# Mutating an antibody Fv against a DUF3795 domain-containing protein

The surface this antibody Fv covers on its target, a DUF3795 domain-containing protein, is made of short helical stretches and the loops around them. It mixes exposed aromatic side chains with histidines, glycines and charges of both signs.

Target: MEKSDIIDSIACCGLICRLCHLAGDCDGCRNTASKCSNHSDHWGGCYQRKCCRGRGIKGCWECGDFPCDKEMFDVTTHDLKIRACVRCIKEDGPERFVEYVLGNEKNGIRYGFRKDYDGLGSEEEVLRLLRIGKKNQ

Starting design: VH: EVQLLESGGGLVQPGGSLRLSCAASGFTILYFVMSWVRQAPGKGLEWVSAIEGLDPKTYYADSVKGRFTISRDNSKNTLYLQMNSLRAEDTAVYYCAKMDIRYIVFDFWGQGTLVTVSS VL: DIVMTQSPDSLAVSLGERATINCKSSQSLLYSGNKINYLAWYQQKPGQPPKLLIYWASYRFSGVPDRFSGSGSGTDFTLTISSLQAEDVAVYYCQQGLERPITFGQGTKVEIK

Computed backbone of the complex, before any changes:
């Protein structure tokens, strides 16, 4: 439950790996000892991680070419919340982003795969939910 | 939107060669693992070959190793399968497929192109 | 190679009834590193390519109706269609993603009774 551990577990793509269904085995892809993408490494591994490491940046929120639509940000296969979370980190910082998520958890707004940030109609809706924390209108 | 369009199938004699193409649109193949998967008439699915995104490491099923070569042209956003020394058992519909390596699945498929190897 | 065996080979089910398809792998599909079963299900209608339904044994792909569900772990997996619709007439394939070569079950044909 240390906030610093949660912040350190933010993946290059903006997902908070310590708060997902893989939490027991995943400390985030920015940690070189992490197990999060072990199996995908059989097929060359995650694009966002490879891109960030190649650019010498911590995550996509530090990328001068953000926003992008590559791989994890490709909405045909992934939820738009992923890029919205990177936008939140870029605009408000990673500590504030984690504070939003943890505060919202206390109010019954759940973070994770197919939870309350998934299936929203726009990145603006995700940012509003993060920052304001109102589940029902 | 993601589209994959195979071409180059046809009738070929045993021992012959054929080159399949797969034109991709709606995404950039450079960033993804791309595969060929085949289906013999009235039969199930068989994975044939894959090529990794970025660094183009290639993989083959044992049944085609040494005879088939997967490749791509990133400037044309096109995947290829060169098939040499064709055999009757290579007769199949050949699908081009995009992989999602988080799940190790084929999330988008083309319509397929028929290869018939017959005397 | 991991052998994938489906049962039954074909299945006839009345509209609105439950259809159950089993898939057995010759080795566990549970990856010890993340505790995930790398098992997928596909639907293939006549004259069409396969479509992804389920990944990680039990997670529905985007746009897949909730009448489709997957379950199981290790070597034994099940695809369930809770209320069969006319458009569900197809051949269903399981697929393992644990190791190369990627392998598929032989398919299960689902028909309206």
């Amino acid at each position: 439950m240390e906030k610093s551990d949660i912040i350190d577990s933010i993946a290059c793509c903006g997902l908070i790996c310590r708060l997902c269904h893989l939490a027991g085995d995943c400390d985030g892809c920015r940690n070189t000892a992490s197990k999060c993408s072990n199996h995908s490494d059989h097929w060359g591994g995650c694009y966002q991680r490879k891109c960030c490491r190649g650019r010498g940046i911590k995550g996509c929120w530090e990328c001068g070419d953000f926003p992008c639509d590559k791989e994890m940000f490709d909405v045909t296969t992934h939820d738009l919340k992923i890029r919205a979370c990177v936008r939140c980190i870029k605009e408000d910082g990673p500590e504030r982003f984690v504070e939003y998520v943890l505060g919202n958890e206390k109010n019954g707004i759940r973070y994770g795969f197919r939870k309350d940030y998934d299936g929203l109609g726009s990145e603006e809706e995700v940012l509003r939910l993060l920052r304001i924390g109102k589940k029902n209108q | 939107e993601v589209q994959l369009l195979e071409s180059g199938g046809g009738l070929v004699q045993p021992g012959g060669s054929l080159r399949l193409s797969c034109a991709a649109s709606g995404f950039t193949i450079l960033y993804f693992v791309m595969s060929w998967v085949r289906q013999a008439p009235g039969k199930g699915l068989e994975w044939v070959s894959a090529i990794e995104g970025l660094d183009p490491k290639t993989y083959y099923a044992d049944s085609v190793k040494g005879r088939f070569t997967i490749s791509r042209d990133n400037s044309k956003n096109t995947l290829y399968l060169q098939m040499n020394s064709l055999r009757a058992e290579d007769t199949a519909v050949y699908y081009c497929a995009k992989m999602d390596i988080r799940y190790i699945v084929f999330d988008f498929w083309g319509q397929g192109t028929l290869v018939t190897v017959s005397s | 190679d991991i052998v994938m065996t489906q049962s039954p080979d074909s299945l006839a089910v009345s509209l609105g009834e439950r259809a159950t398809i089993n898939c057995k792998s010759s080795q566990s599909l549970l990856y010890s590193g993340n505790k995930i079963n790398y098992l997928a299900w596909y639907q293939q209608k006549p004259g069409q390519p396969p479509k992804l339904l389920i990944y990680w044994a039990s997670y529905r792909f985007s746009g897949v109706p909730d009448r489709f569900s997957g379950s199981g772990s290790g070597t034994d997996f099940t695809l369930t269609i809770s209320s069969l619709q006319a458009e569900d007439v197809a051949v269903y394939y399981c697929q393992q993603g644990l190791e190369r070569p990627i392998t598929f079950g032989q398919g299960t044909k689902v028909e309206i009774k």

Residues are numbered sequentially along each chain; binder residues carry VH or VL, and all others belong to the target. Every structure and binding effect here, however plausible, is computed rather than measured. Each round is compared with the baseline, the best design up to that point.

## Round 1: VL K35G and L98Y

Together, VL K35G and L98Y give a poorer predicted binder. In the starting design, VL Lys35 in CDR-L1 only grazes Asp25, and VL Leu98 in CDR-L3 grazes His39. The variant has no reliable modelled pose, so we cannot tell whether the flexible glycine or the bulky tyrosine is responsible.

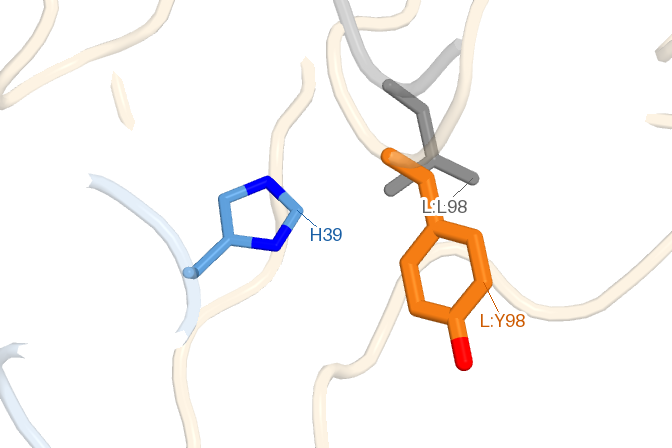
VL L98Y beside His39, with the old side chain gray, the new one orange and the target's residues blue. Each close-up shows one of several predicted models, with close polar atoms joined by dashes; the text goes by what most predictions agree on, which may be fewer bonds.

## Round 2: VL I36P and Y38R

With VL I36P and Y38R, the Fv is less likely to bind, by the model. In the baseline these CDR-L1 residues rest against Leu22 and His39, respectively. Proline may distort the loop, and arginine trades a flat ring for a flexible cation, but the pose is too uncertain to check either idea.

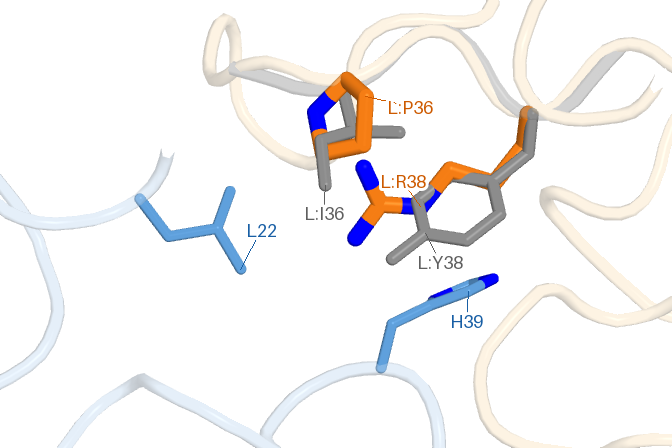
VL Y38R and I36P near Leu22 and His39, with the variant laid onto the earlier design's pose.

## Round 3: VH Y31L

VH Y31L is computed to be unfavorable. VH Tyr31, in CDR-H1, lies against Tyr47 and Lys70, neighbors that suit an aromatic ring. The leucine variant cannot be placed with confidence, leaving its contacts unknown.

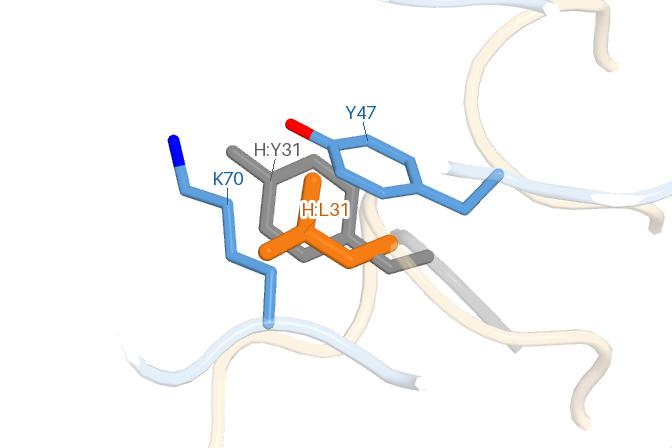
VH Y31L with Tyr47 and Lys70.

## Round 4: VH F32Y and R102F

The design carrying VH F32Y and R102F is expected to be a stronger binder and becomes the baseline. In CDR-H1, VH Tyr32 keeps the phenylalanine's packing against Glu71 and adds a hydrogen bond to its backbone. In CDR-H3, VH Phe102 gives up the arginine's hydrogen bond to His78 but still contacts Met72 and His78 and now reaches Leu15, a largely nonpolar setting fit for a phenyl ring.

His78 finds new hydrogen-bond partners in VH Asp100 and VH Tyr103, while VH Met99 leaves Trp43. The gain cannot be assigned to either mutation alone.

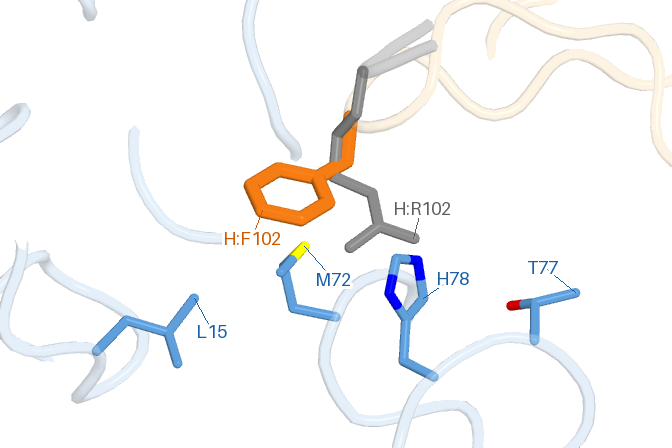
VH R102F among Leu15, Met72, Thr77 and His78.

## Round 5: VH Y31L

On the new baseline, VH Y31L is inferior by the score. Leucine contacts Tyr47 and Lys70 just as tyrosine does, and VH Met99 returns to Trp43. However, VH Glu52 loses a salt bridge to Lys50, and VH Ile101 comes away from Cys46. The cost may lie in these indirect shifts.

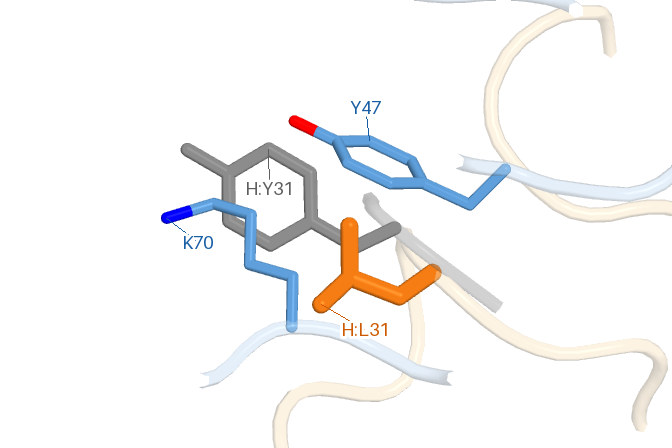
VH Y31L next to Tyr47 and Lys70.

## Round 6: VH G53P and Y103Q

Pairing VH G53P with Y103Q yields a poorer predicted binder. VH Pro53, in CDR-H2, retains the glycine's backbone hydrogen bond to Lys50. The visible damage is in CDR-H3, where VH Tyr103 packs against His78 and Phe113 and hydrogen-bonds to His78 and the Thr77 backbone. Glutamine holds none of these contacts, and VH Phe102 also slips off His78.

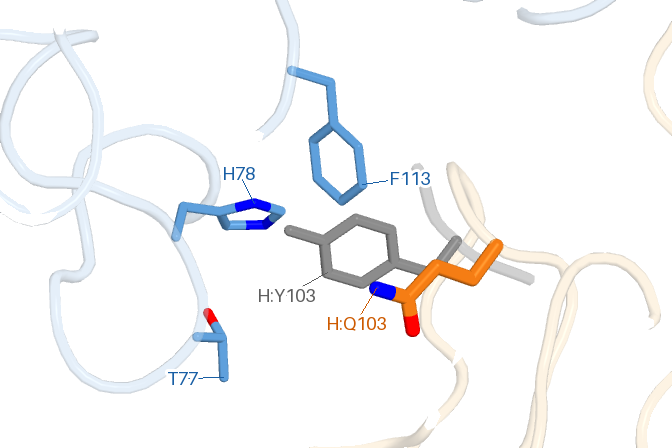
VH Y103Q with Thr77, His78 and Phe113.

## Round 7: VH G53P

VH G53P alone is expected to be a much stronger binder and is carried forward. The backbone hydrogen bond to Lys50 is unchanged, so the contacts do not explain the gain. Proline restricts a backbone that glycine leaves free, and may hold CDR-H2 in its binding shape. This also points to VH Y103Q as the liability in round 6.

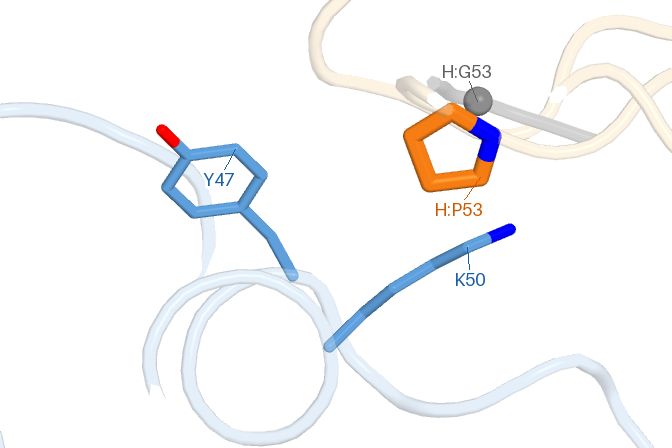
VH G53P near Tyr47 and Lys50.

## Round 8: VH E52Q

VH E52Q is computed to be strongly unfavorable. Glutamine is about the size of glutamate and still sits against Gly44, but without the charge it forms no salt bridge to Lys50. VH Leu54 and VH Asp55 lose their contacts with that lysine too, and a new hydrogen bond from VH Tyr32 to Asp74 does not compensate. The charge pair appears to anchor CDR-H2.

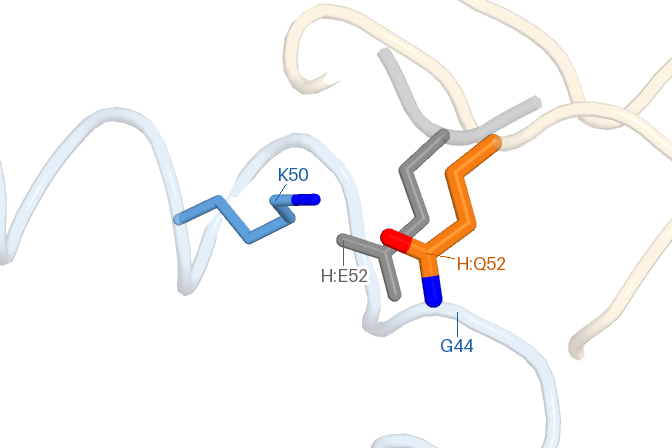
VH E52Q with Gly44 and Lys50.

## Round 9: VL N34M

VL N34M leaves predicted binding about the same, and the baseline stands. The CDR-L1 asparagine contacts Ala23, whereas methionine also spreads over Cys20, Leu22 and Cys26, and VL Gly33 gains a backbone hydrogen bond with Asp25. Perhaps the cost of ordering a long, flexible side chain offsets the added contact.

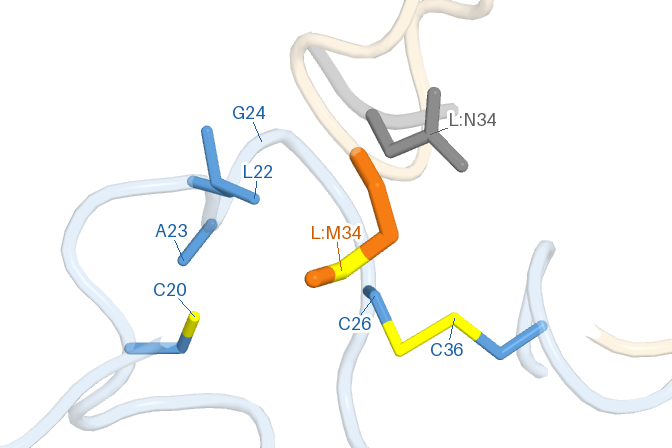
VL N34M among Cys20, Leu22, Ala23, Gly24, Cys26 and Cys36.

## Round 10: VL S62A

By the score, VL S62A is essentially neutral and is not kept. The CDR-L2 serine only brushes Thr76, and alanine makes no lasting contact, so the hydroxyl seems to contribute little. Elsewhere, VL Tyr31 picks up packing against the target's Lys35.

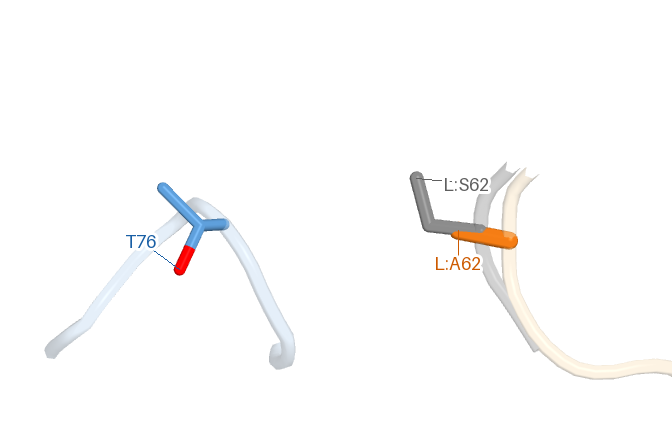
VL S62A beside Thr76.

## Round 11: VH Y31L and VL W56V

Combining VH Y31L with VL W56V makes the Fv far less likely to bind, by the model. VH Leu31 keeps the contacts with Tyr47 and Lys70. In CDR-L2, VL Trp56 spans Leu22 and Phe113, and the much smaller valine reaches neither, although VL Tyr59 moves onto Leu22.

VH Glu52 and VH Pro53 also lose their bonds to Lys50, and VH Tyr32 its hydrogen bond to Glu71. Since VH Y31L is unfavorable by itself, the tryptophan's share of the loss is uncertain.

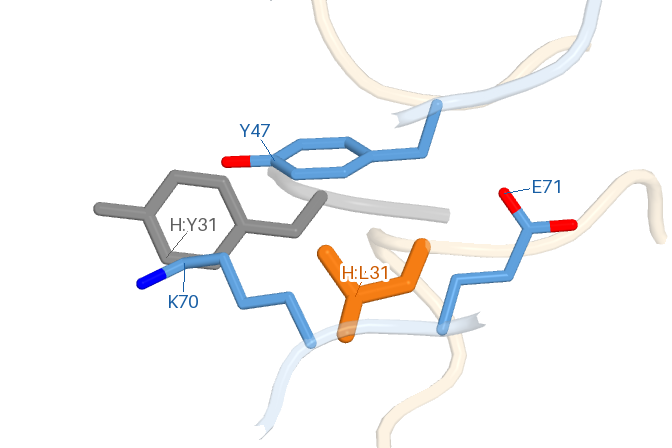
VH Y31L with Tyr47, Lys70 and Glu71.

## Round 12: VL Y38N

VL Y38N is neither a better nor a poorer predicted binder, so the baseline keeps its tyrosine. That residue packs against His39 and hydrogen-bonds to it, while asparagine scarcely reaches it. The contact seems dispensable, though VH Asp100 also ends its like-charge approach to Glu71, which could mask a cost.

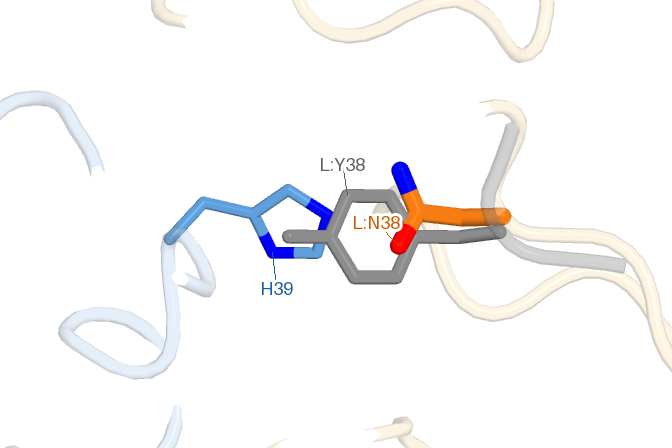
VL Y38N beside His39.

## Round 13: VH Y32I and Y59L

With VH Y32I and Y59L, the design is expected to be a weaker binder. VH Ile32 still packs against Glu71 but has no hydroxyl to bond to its backbone, and VH Asp55 loses its backbone hydrogen bond to Lys50. VH position 59, in CDR-H2, has no persistent target contact as either residue. That makes VH Y32I the likelier cause, though an indirect effect of the leucine remains possible.

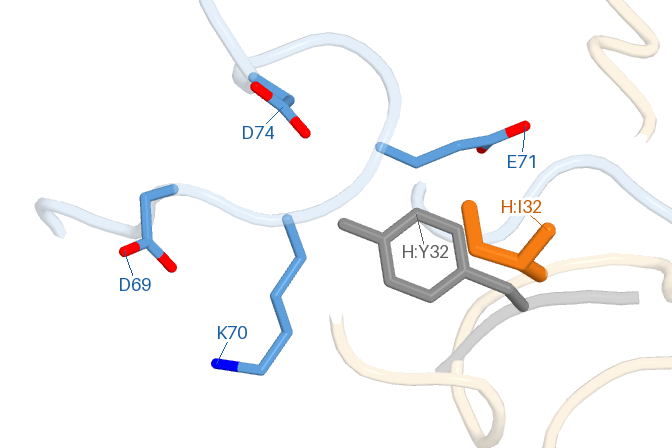
VH Y32I near Asp69, Lys70, Glu71 and Asp74.

## Round 14: VH D100I and VL S62Q

VH D100I with VL S62Q is superior by the score and becomes the baseline. VH Asp100 hydrogen-bonds to His78 but sits close to the like-charged Glu71; isoleucine removes that repulsion and packs against Thr77. VL Gln62, longer than serine, reaches the Thr76 backbone with a hydrogen bond. Together these changes apparently outweigh losing the His78 hydrogen bonds of both VH Asp100 and VH Tyr103, but their separate contributions are unknown.

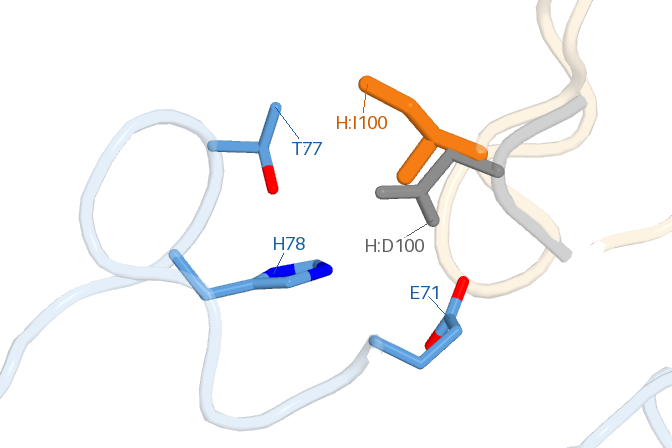
VH D100I with Glu71, Thr77 and His78.

## Round 15: VH Y32L and E52I

The combination of VH Y32L and E52I is computed to be unfavorable. VH Leu32 loses both the packing and the hydrogen bond at Glu71. VH Ile52 finds Trp43 but abandons Gly44 and the Lys50 salt bridge. VH Asp55 also releases Lys50, and VH Tyr103 leaves Phe113. Either mutation could be costly, as both remove polar links whose loss accompanies earlier setbacks.

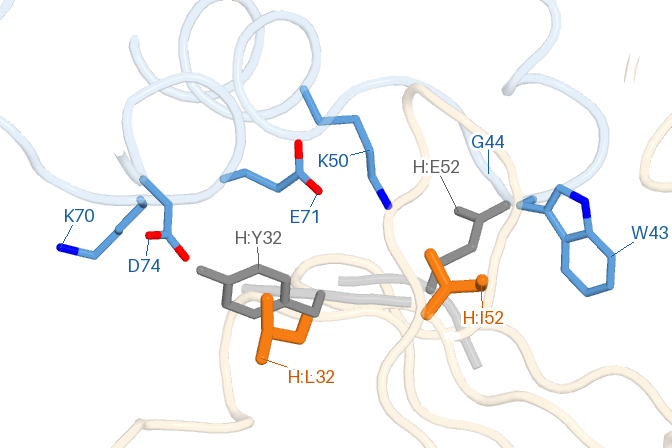
VH E52I and Y32L with Trp43, Gly44, Lys50, Lys70, Glu71 and Asp74.

## Round 16: VH Y31N and I101N

VH Y31N and I101N leave the Fv about as likely to bind, by the model, and are not adopted. VH Asn31 preserves the contacts with Tyr47 and Lys70, while VH Asn101 in CDR-H3 stays on Gly45 but loses the isoleucine's contact with Trp43. Unless the mutations offset each other, VH position 31 does not require a ring, and the contacts leave unclear why leucine fares worse there.

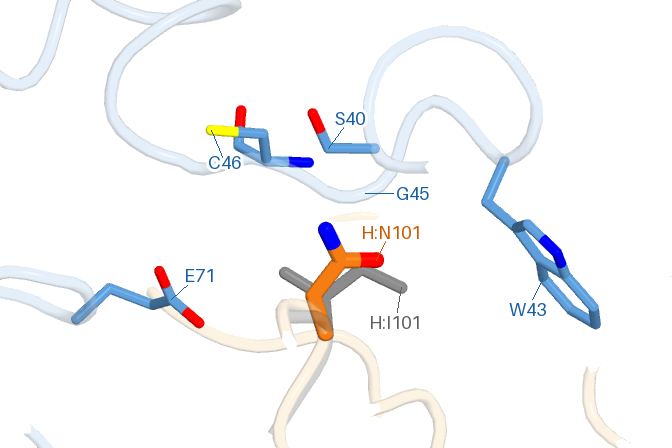
VH I101N among Ser40, Trp43, Gly45, Cys46 and Glu71.

## The final design

The best design is the baseline from round 14, carrying VH F32Y, G53P, D100I and R102F with VL S62Q. It is a far better predicted binder than the start, and its interface is modelled with confidence.

Final design: VH: EVQLLESGGGLVQPGGSLRLSCAASGFTILYYVMSWVRQAPGKGLEWVSAIEPLDPKTYYADSVKGRFTISRDNSKNTLYLQMNSLRAEDTAVYYCAKMIIFYIVFDFWGQGTLVTVSS VL: DIVMTQSPDSLAVSLGERATINCKSSQSLLYSGNKINYLAWYQQKPGQPPKLLIYWASYRFQGVPDRFSGSGSGTDFTLTISSLQAEDVAVYYCQQGLERPITFGQGTKVEIK

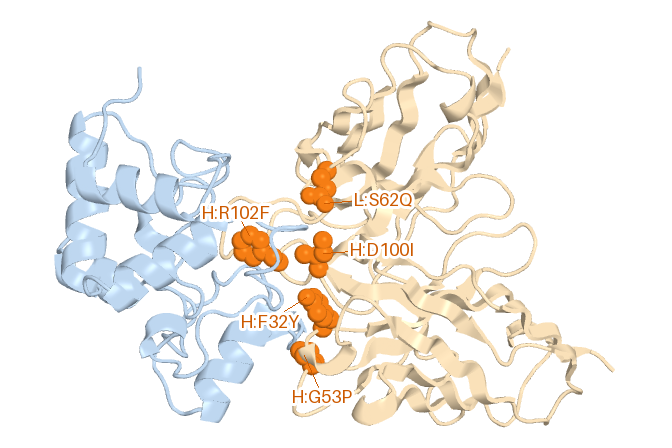
The whole final complex, target pale blue and binder pale orange, with side chains that differ from the start as orange spheres.

## What this target wants from a binder

The clearest predicted preferences are around Lys50: a negative charge at VH 52 to pair with it, and proline at VH 53, probably to stiffen the loop. Near Glu71, the predictions favor tyrosine at VH 32, which both packs and bonds to the backbone. They also favor aromatic rings at VH 102 and 103, covering Leu15, Met72, His78 and Phe113, a nonpolar residue at VH 100, and glutamine at VL 62, although each was changed only alongside another position.

VL Trp56 across Leu22 and Phe113 looks worth keeping. So do VH Ile104, VL Arg100 and VL Ile102 around Trp43, though they are untested. VL 34, VL 38 and VH 101 appear more tolerant, and added contact alone does not ensure a gain. The predictions argue against neutralizing VH Glu52, putting leucine at VH 31, replacing VH Tyr32 with an aliphatic residue, or trading VH Tyr103 for glutamine.